Antibody substitutions against NAD kinase

The target is NAD kinase (nadK) from Syntrophomonas wolfei subsp. wolfei, the enzyme that phosphorylates NAD. Its site spans strands and loops bearing charged, polar and hydrophobic side chains.

Target sequence, possibly a single domain: MKIILVNNRFKENTEKKAQEIAGQLSALNVEVIIDNGLDEPYAGTVDFIMVLGGDGTMLRAARRYGQRAIPVLGVNMGTVGFLSNIEINELAEYLPLILREEYSLEARMMLEVAVFQQQSLLTRVFCLNELLLRSNSPRMLSFALEISGQKLEPYRGDGLIVSTTTGSTAYSLSAGGPIADPQLDAFIVTPVASHIINKRPLVVSPEREISLHLLEEREAIIGIDGQIKMDFGAENRVLIKRAPHPLLMVNLKAKPFFTSIDRSLQRQ

Starting antibody Fv: VH: QVQLVESGGGVVQPGRSLRLSCTASGFKFSNYGVHWVRQAPGKGLEWVAAISYEGSNKYYAESVKGRFTISRDNSKNILFLQMDSLRLEDTAVYYCAKDHLWFGRSSYGMDVWGQGTLVTFSS VL: DIQMTQSPSSVSASVGDRVTITCRASQGISSWLAWYQQKPGKAPKLLIYAARSLQSGVPSRFSGSGSGSDFTLTISSLQPEDFATYYCQQANSYPLTFGGGTKVEHK

Here is the predicted structure of the unmutated complex.
Amino acid sequence: MKIILVNNRFKENTEKKAQEIAGQLSALNVEVIIDNGLDEPYAGTVDFIMVLGGDGTMLRAARRYGQRAIPVLGVNMGTVGFLSNIEINELAEYLPLILREEYSLEARMMLEVAVFQQQSLLTRVFCLNELLLRSNSPRMLSFALEISGQKLEPYRGDGLIVSTTTGSTAYSLSAGGPIADPQLDAFIVTPVASHIINKRPLVVSPEREISLHLLEEREAIIGIDGQIKMDFGAENRVLIKRAPHPLLMVNLKAKPFFTSIDRSLQRQ
Amino acid sequence: QVQLVESGGGVVQPGRSLRLSCTASGFKFSNYGVHWVRQAPGKGLEWVAAISYEGSNKYYAESVKGRFTISRDNSKNILFLQMDSLRLEDTAVYYCAKDHLWFGRSSYGMDVWGQGTLVTFSS
Amino acid sequence: DIQMTQSPSSVSASVGDRVTITCRASQGISSWLAWYQQKPGKAPKLLIYAARSLQSGVPSRFSGSGSGSDFTLTISSLQPEDFATYYCQQANSYPLTFGGGTKVEHK
Repeated sequence: MKIILVNNRFKENTEKKAQEIAGQLSALNVEVIIDNGLDEPYAGTVDFIMVLGGDGTMLRAARRYGQRAIPVLGVNMGTVGFLSNIEINELAEYLPLILREEYSLEARMMLEVAVFQQQSLLTRVFCLNELLLRSNSPRMLSFALEISGQKLEPYRGDGLIVSTTTGSTAYSLSAGGPIADPQLDAFIVTPVASHIINKRPLVVSPEREISLHLLEEREAIIGIDGQIKMDFGAENRVLIKRAPHPLLMVNLKAKPFFTSIDRSLQRQ
Repeated sequence: QVQLVESGGGVVQPGRSLRLSCTASGFKFSNYGVHWVRQAPGKGLEWVAAISYEGSNKYYAESVKGRFTISRDNSKNILFLQMDSLRLEDTAVYYCAKDHLWFGRSSYGMDVWGQGTLVTFSS
Repeated sequence: DIQMTQSPSSVSASVGDRVTITCRASQGISSWLAWYQQKPGKAPKLLIYAARSLQSGVPSRFSGSGSGSDFTLTISSLQPEDFATYYCQQANSYPLTFGGGTKVEHK
């Protein structure tokens, strides 16, 4: 059995704990690959991914490994977020179940984001929470949103968020979007500081294709999961679809989403 | 230099056929939707037809539907309009025009126009 | 089909005048409207798309406004080269349709 152990090397306790857990797993004849974010993602076959840390570390793991249909377990190291399932002090209790594959999986929709320069594909990225389009200057943007080839009234404002239901509690929420049940598959399209009064957040079928481009020359940025940033201009276009594979989140311990919302949001 | 040049206009008899061509240069033709627009002498502009950048979607004004066929050859950078069952009311200068948005499936306006080709009738 | 009604059909104006041309759609077209200028014997020239976005190379004295069904093209200070016919065109849905035109001519 081979496991990837994902941590954040800039969190002092997570690196030490990752080495301890790797040692425990090795003693059980489990091959461990540590991903602390510095190297390229591990390309070989693995059976399981364990994420040590908060929601940010899970977002990186999802972008790196989410399309490979590998079970991913979030292990909380202190601050309770939306994406951890068990606490670090519970890992020894649950480890036998992990090794026997005695757990359920929850599918979480991901975005496939394709950014073009002119007609050439510049990059393709998968993300768990959201794509953000925003102004990179004091001037507002004027941009077009198409949903499956249908043009909506042009947007004017600071930008737009296209998020998954998992991302509904992240930047989309701060911009006025709804909290969505992460078990639903949908896009949530949330304007950022719109000057068009009747622009409301939209909930859109995951079968739609979403396209964004600027209607005027402006300096803009594409943000992915709040962790990747790209320049975006009048020569660029973004296409967004449901990713081919959902993130497969391991469920060992019941974690009621709705009764924990307030506690989880306070830690953001 | 971005350019569109129409050809194939002339004098025809009512009920006959004519094929217009439009040759594109100075831009990536296969990236853009293209249109035919006509203007009768002393009259306003009338949109006639459009074809998507890959050639799969075709749209027509009601006045020409069933009689005109738009097509394109992306390997040769040529737009065509096949005009069948011509009527006296089809008398016009015919322009080809490029849509503004690359890879668009809808129109954002026509930013480059040809000089036009005249279609008229003999008695 | 969406009918586009332009008014006035003609305007007599002098260099330096502010000229306003209106265009009304028979149904809502959001902001998907373009404005064109045409001089005699020449092809139309795109001035404005998406109701207010100025095409590259078009002087800033031209501006567009409006949304829904009512739109305006404004020339803030008419220049000698601006005597021409102006057309609006909806780009909201096929079939695309033009207004009847507005001729701006010497007083």

All structures and changes in binding described here are computational predictions, unchecked by experiment. Numbering runs sequentially along each chain. Antibody residues are marked heavy or light, and all others belong to the target. Each variant is built on and compared with the working design, the best so far, and is discarded unless stated otherwise. The starting antibody has no reliable pose.

Problem: What does changing heavy lysine 28 to tyrosine do?

Solution: The calculation rates it as poorly as the start. With either a charge or a ring at this CDR-H1 position, there is no dependable pose to interpret.

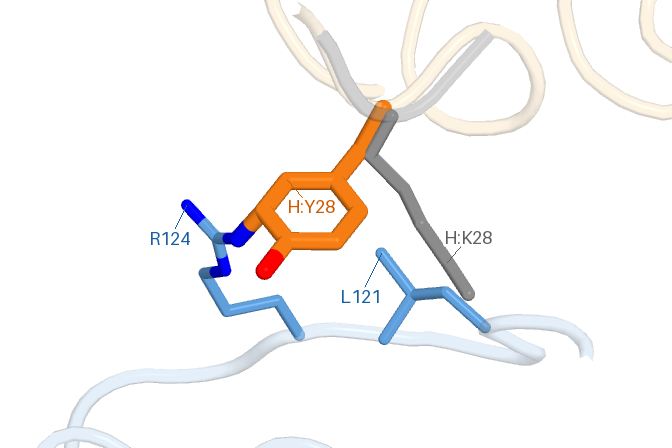
Heavy lysine 28 (old, gray) to tyrosine (new, orange) is shown with target Leu121 and Arg124 (blue), the old binder overlaid on the new pose. In every panel, a dashed line is a polar contact in that particular model; the text follows the consensus of the predictions, so the two can differ.

Problem: What about heavy lysine 28 to threonine with heavy arginine 105 to lysine?

Solution: The prediction is equally poor. Shortening the CDR-H1 side chain and exchanging positive residues in CDR-H3 leaves the placement uncertain.

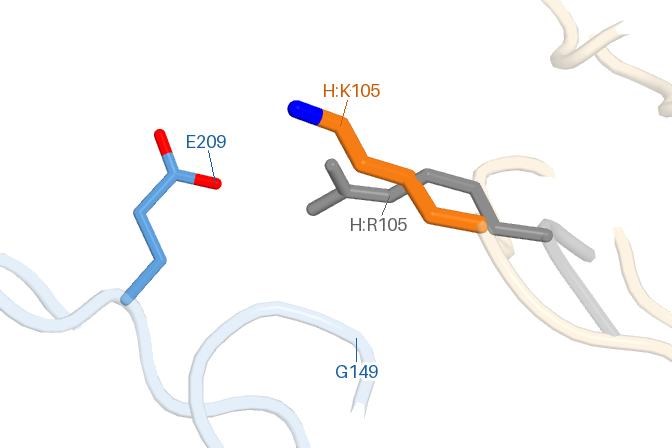
Heavy arginine 105 to lysine is shown with target Gly149 and Glu209.

Problem: How does heavy serine 106 to aspartate fare?

Solution: This variant is expected to be a far stronger binder and becomes the working design. A credible pose emerges, in which heavy Asp106 in CDR-H3 lies against Lys151, forms a salt bridge with it and hydrogen-bonds to its backbone. Charge pairing plausibly anchors this version of the loop.

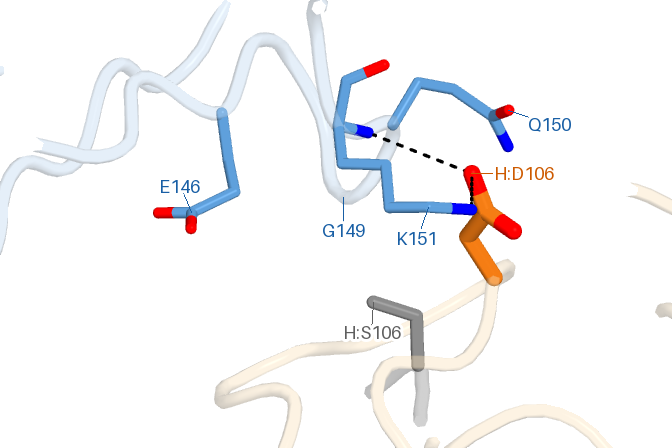
Heavy serine 106 to aspartate is shown with target Glu146, Gly149, Gln150 and Lys151.

Problem: What follows from heavy lysine 28 to threonine with light serine 53 to threonine?

Solution: The pair is expected to help slightly, and both are kept. Heavy 28 still grazes Gln119, and light 53 in CDR-L2 still rests on Leu215 and bonds to its backbone. Heavy His100 gains a hydrogen bond to Arg237, but neither substitution can be credited alone.

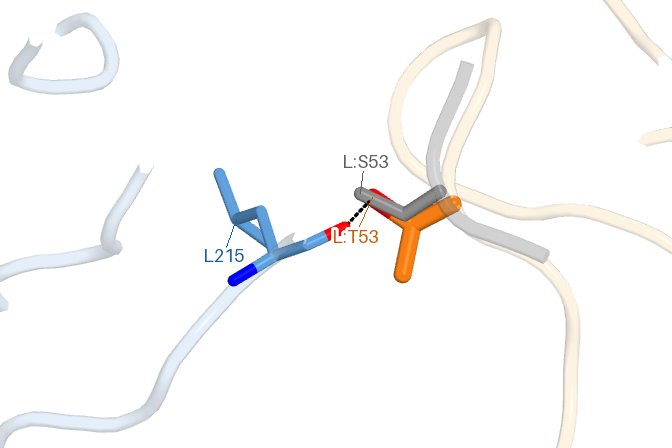
Light serine 53 to threonine is shown with target Leu215.

Problem: What happens with heavy asparagine 31 to glutamine, heavy aspartate 106 to serine and light threonine 53 to serine?

Solution: The calculation strongly disfavors them, and the pose becomes unreliable. Heavy Asn31 has no stable contact to lose, whereas heavy Asp106 holds Gly149 and Lys151, so the missing carboxylate is a likely cause.

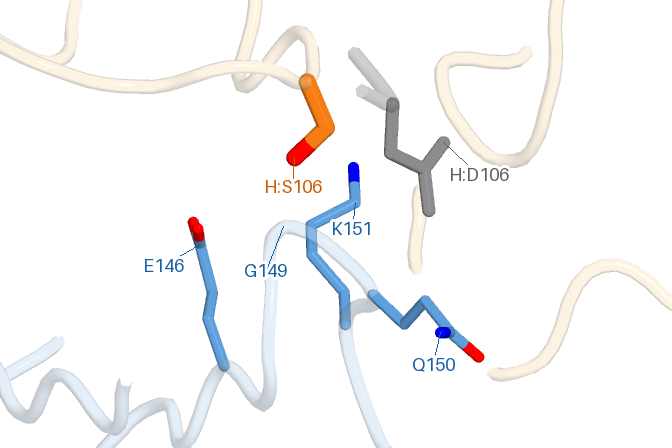
Heavy aspartate 106 to serine is shown with target Glu146, Gly149, Gln150 and Lys151.

Problem: How do heavy leucine 101 to phenylalanine, heavy aspartate 106 to serine and light threonine 53 to serine fare?

Solution: A weaker binder is expected, with no trustworthy pose. The salt bridge to Lys151 is removed, and a bulkier ring replaces the leucine lying against Glu146. Their effects cannot be separated.

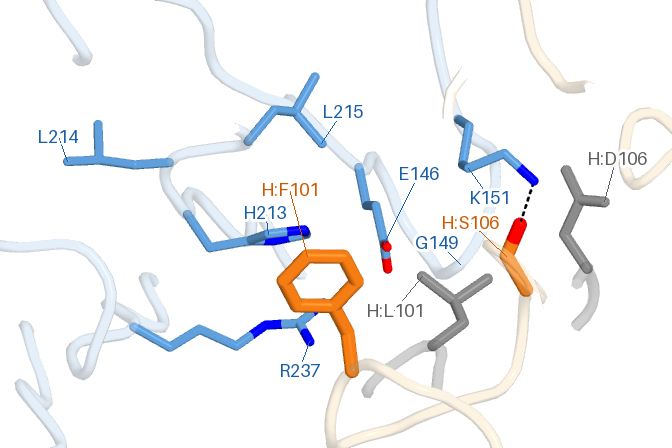
Heavy aspartate 106 to serine and leucine 101 to phenylalanine are shown with target Glu146, Lys151, His213 and Arg237.

Problem: What about heavy aspartate 106 to serine, light serine 31 to threonine and light threonine 53 to serine?

Solution: They are expected to hurt greatly, leaving the placement unclear. Light Ser31 only brushes Pro154 in the working design, so suspicion again falls on losing the aspartate.

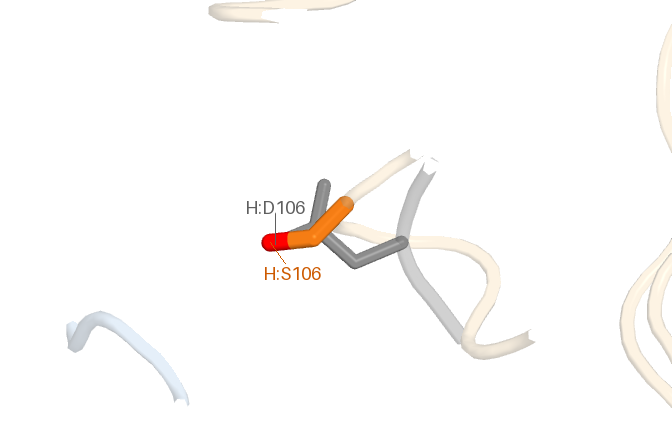
Heavy aspartate 106 to serine is shown with the old binder overlaid on the new pose.

Problem: What comes of heavy arginine 105 to tryptophan, heavy aspartate 106 to serine and light threonine 53 to serine?

Solution: This is expected to be a far weaker binder, without a settled pose. In the working design, heavy Arg105 hydrogen-bonds with Ser148, Gly149 and Gln150. Changing it and its neighbor together may release that whole stretch.

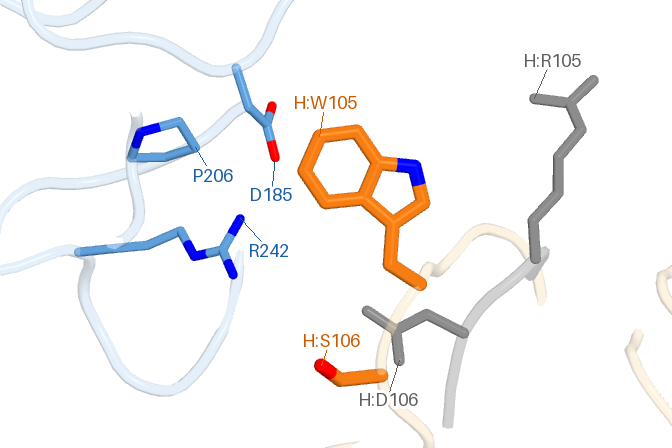
Heavy arginine 105 to tryptophan and aspartate 106 to serine are overlaid in the new pose with target Asp185, Pro206 and Arg242.

Problem: How do heavy tyrosine 32 to serine, heavy histidine 100 to glutamine, heavy arginine 105 to aspartate and light tryptophan 32 to histidine fare?

Solution: The set is strongly disfavored by the calculation and yields no dependable pose. It shrinks the light-chain ring covering Lys151 and Pro154, reverses a CDR-H3 charge, and alters the partners of Arg237 and, marginally, Gln119. Any of these could contribute.

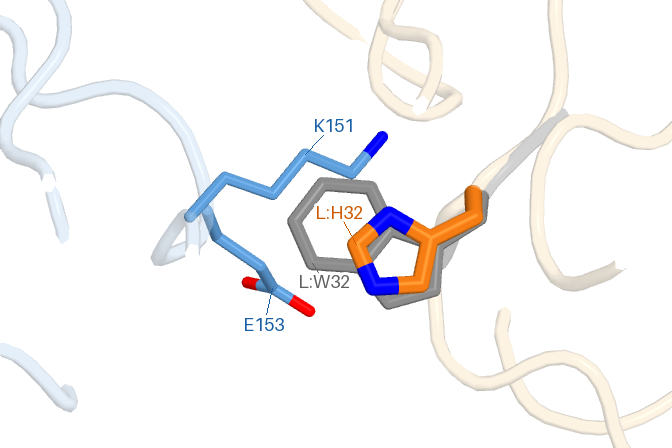
Light tryptophan 32 to histidine is overlaid in the new pose with target Lys151 and Glu153.

Problem: What happens when the heavy chain takes tyrosine 32 to phenylalanine, valine 34 to methionine, serine 56 to arginine, glycine 104 to serine and aspartate 106 to serine?

Solution: A slightly stronger binder is expected, and all five enter the working design. The pose shifts. Heavy Phe32 settles against Gln119, and heavy Ser104 hydrogen-bonds to Glu146, where glycine only grazed Gly149. Heavy Ser106 holds Lys151 by a hydrogen bond instead of a salt bridge. Heavy 34 and 56 make no lasting contact.

Elsewhere, heavy Asn31 bonds to Gln119, heavy Leu101 moves from Glu146 to Arg237, heavy His100 lets go of Arg237, and heavy Trp102 trades Phe116 contact for a bond to the Gln118 backbone. The new network may make the aspartate dispensable, though no substitution is isolated.

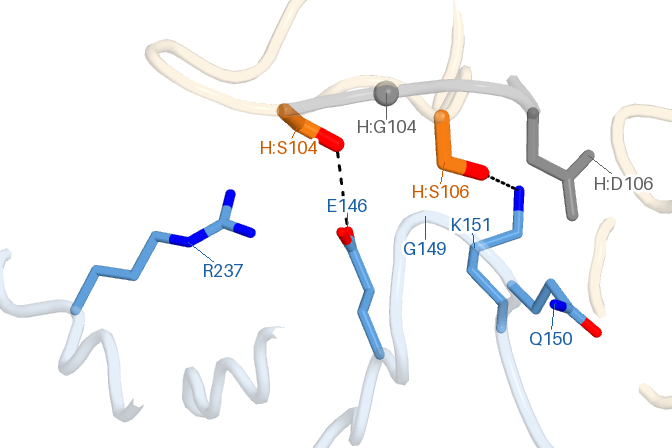
Heavy aspartate 106 to serine and glycine 104 to serine are shown with target Glu146, Gly149 and Lys151.

Problem: What do heavy arginine 56 to serine and heavy tyrosine 108 to tryptophan do?

Solution: Predicted binding is about unchanged. In CDR-H3, tryptophan keeps tyrosine's contacts with Glu146, Lys151 and His213 and adds Ala144, but loses the hydrogen bond to Glu146. Extra packing here and nearby may offset lost hydrogen bonds.

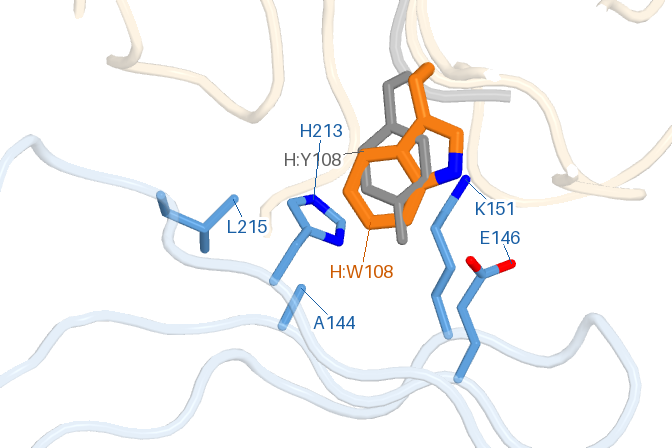
Heavy tyrosine 108 to tryptophan is shown with target Ala144, Glu146, Lys151 and His213.

Problem: What about heavy arginine 56 to serine with heavy phenylalanine 103 to methionine?

Solution: The calculation has no real preference. The ring's packing against Phe116 and Gln119 gives way to a hydrogen bond from methionine's backbone to Arg237, which may compensate. Bonds to Lys151 and Leu152 also lapse without evident cost.

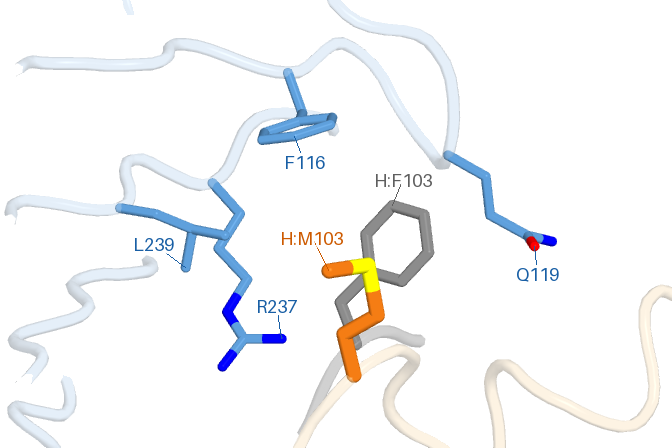
Heavy phenylalanine 103 to methionine is shown with target Phe116, Gln119, Arg237 and Leu239.

Problem: How do heavy glycine 55 to alanine, heavy arginine 56 to serine and heavy leucine 101 to isoleucine fare?

Solution: They are expected neither to help nor to hurt. Both CDR-H2 positions stay off the interface. Heavy Ile101 keeps His213 but leaves Arg237, perhaps balanced by a new bond to Arg237 from the backbone of heavy Phe103.

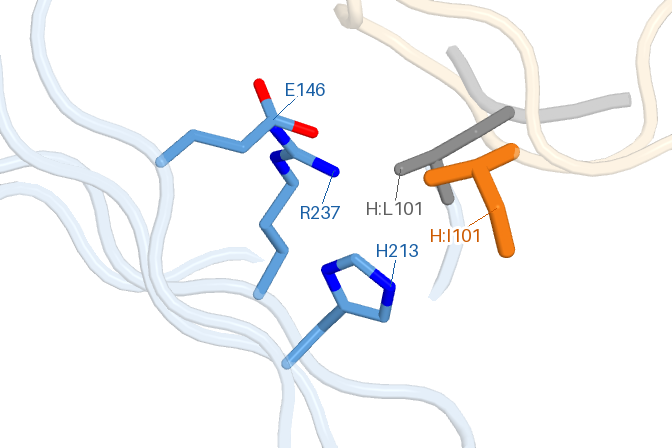
Heavy leucine 101 to isoleucine is shown with target Glu146, His213 and Arg237.

Problem: What does heavy tryptophan 102 to tyrosine do?

Solution: It is favored by the calculation and joins the working design. Tyrosine preserves the packing against Gln118, Gln119 and Arg237 and the hydrogen bonds to Gln118 and Arg237, and also reaches Phe116. Heavy Phe103 gains Leu239, although light Trp32 loses its bond to Leu152. The smaller ring may seat the CDR-H3 tip more snugly.

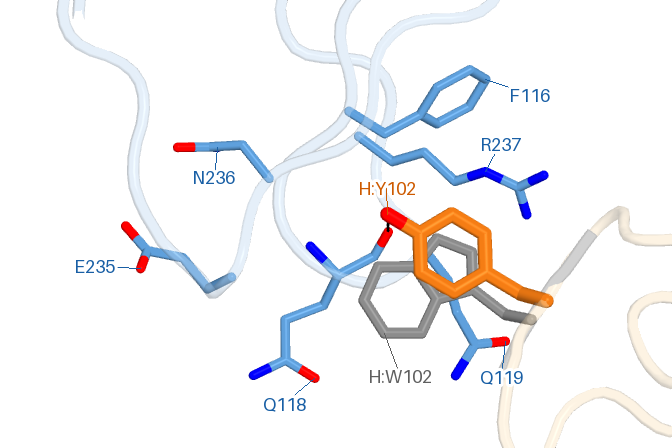
Heavy tryptophan 102 to tyrosine is shown with target Phe116, Gln118, Gln119 and Arg237.

Problem: What follows from heavy arginine 56 to serine, heavy tyrosine 102 to tryptophan and light glycine 28 to arginine?

Solution: A much weaker binder is expected, and the pose becomes uncertain. Of the replaced residues, only heavy Tyr102 steadily touches the target. Losing it probably contributes, but the contacts do not explain so large a drop.

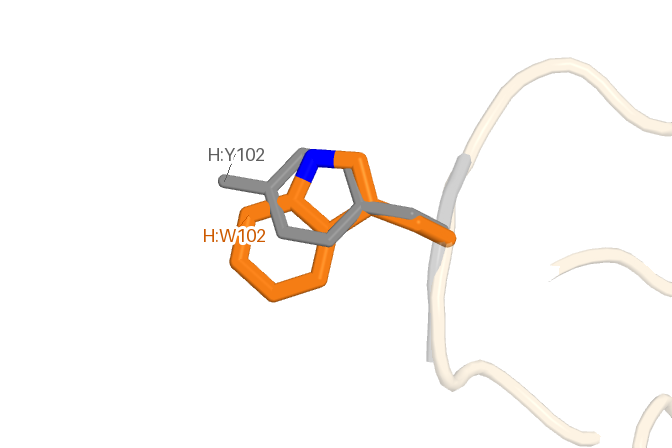
Heavy tyrosine 102 to tryptophan is shown with the old binder overlaid on the new pose.

Problem: What about heavy asparagine 31 to serine, heavy phenylalanine 103 to tyrosine and light threonine 53 to phenylalanine?

Solution: Binding is expected to stay about level. Heavy Tyr103 leaves Leu239 but gains hydrogen bonds to Gln119 and Arg237. Heavy Ser31 and light Phe53 exchange hydrogen bonds for packing, the former against Gln119 and the latter against Leu215 and Glu216. These trades may cancel.

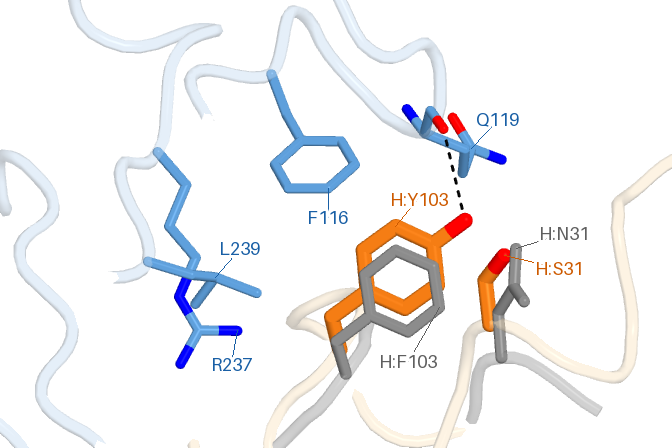
Heavy phenylalanine 103 to tyrosine and asparagine 31 to serine are shown with target Phe116, Gln119, Arg237 and Leu239.

Problem: How do heavy arginine 56 to serine, heavy tyrosine 102 to tryptophan and heavy arginine 105 to histidine fare?

Solution: They are expected to hurt. Heavy Arg105 forms a salt bridge with Glu209, which the shorter, mostly neutral histidine only skims, and heavy Trp102 misses Phe116. Both losses may matter.

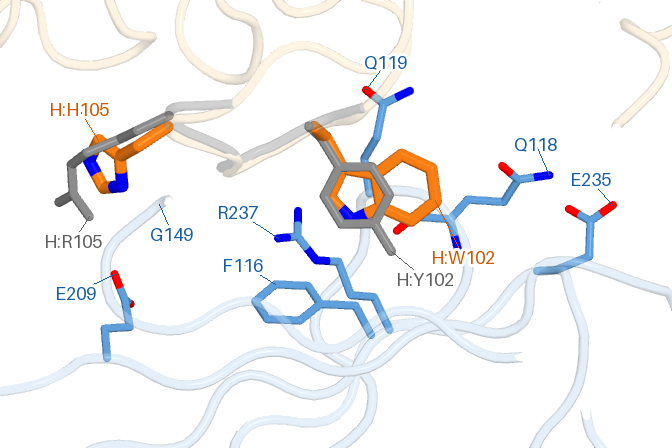
Heavy tyrosine 102 to tryptophan and arginine 105 to histidine are shown with target Phe116, Gln118, Glu209 and Arg237.

Problem: What comes of heavy serine 30 to tyrosine, heavy arginine 56 to serine and heavy tyrosine 102 to tryptophan?

Solution: The calculation disfavors this variant. Heavy 30 and 56 have no stable contacts before or after. Heavy Trp102 reaches Glu235 but not Phe116, and heavy Phe103 leaves Leu239, again suggesting that tyrosine fits better.

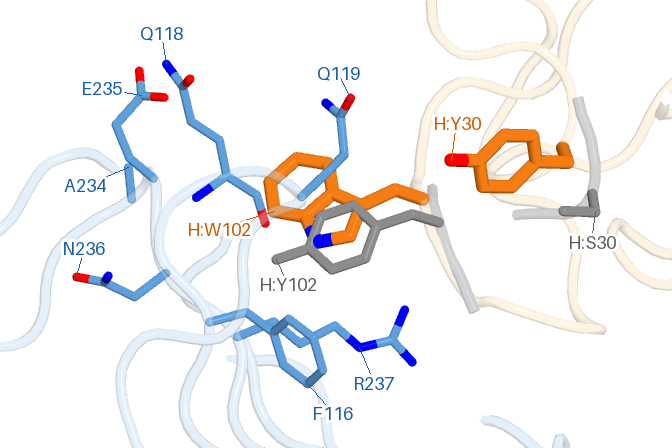
Heavy tyrosine 102 to tryptophan and serine 30 to tyrosine are shown with target Phe116, Gln119, Glu235 and Arg237.

The best design overall is the variant that introduces heavy Tyr102. It also carries heavy Thr28, Phe32, Met34, Arg56 and Ser104 and light Thr53. It is expected to be a far stronger binder than the start, with moderate confidence in its modelled interface.

Final sequence: VH: QVQLVESGGGVVQPGRSLRLSCTASGFTFSNFGMHWVRQAPGKGLEWVAAISYEGRNKYYAESVKGRFTISRDNSKNILFLQMDSLRLEDTAVYYCAKDHLYFSRSSYGMDVWGQGTLVTFSS VL: DIQMTQSPSSVSASVGDRVTITCRASQGISSWLAWYQQKPGKAPKLLIYAARTLQSGVPSRFSGSGSGSDFTLTISSLQPEDFATYYCQQANSYPLTFGGGTKVEHK

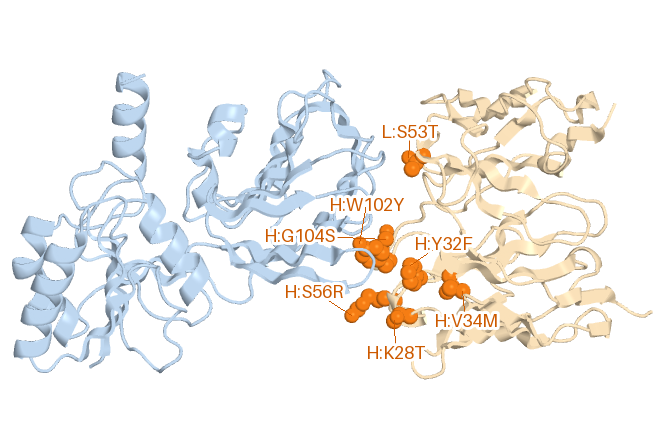
The final complex shows the target in pale blue, the binder in pale orange and side chains differing from the start as orange spheres.

The predictions favor an interface carried by CDR-H3. At heavy 102 they prefer tyrosine to tryptophan, set among Phe116, Gln118, Gln119 and Arg237. Its neighbors are more permissive: in the combinations tried, heavy 101 accepts leucine or isoleucine, and heavy 103 phenylalanine, methionine or tyrosine.

They also favor polar partners for Glu146 and Lys151. Aspartate at heavy 106 serves in the earlier pose, while serines at heavy 104 and 106 serve in the shifted one, alongside an aromatic ring at heavy 108 and heavy Arg105 paired with Glu209. Around this core, heavy Asn31 and Phe32 meet Gln119, light Trp32 covers Lys151 and Pro154, light Thr53 bonds to Leu215, and light Arg52 pairs with Glu216 despite lying near Arg156.

The predictions argue against removing heavy Asp106 without compensating contacts. They also caution against replacing heavy Arg105, shrinking light Trp32 or placing arginine at light 28, although all these warnings rest on variants with several substitutions.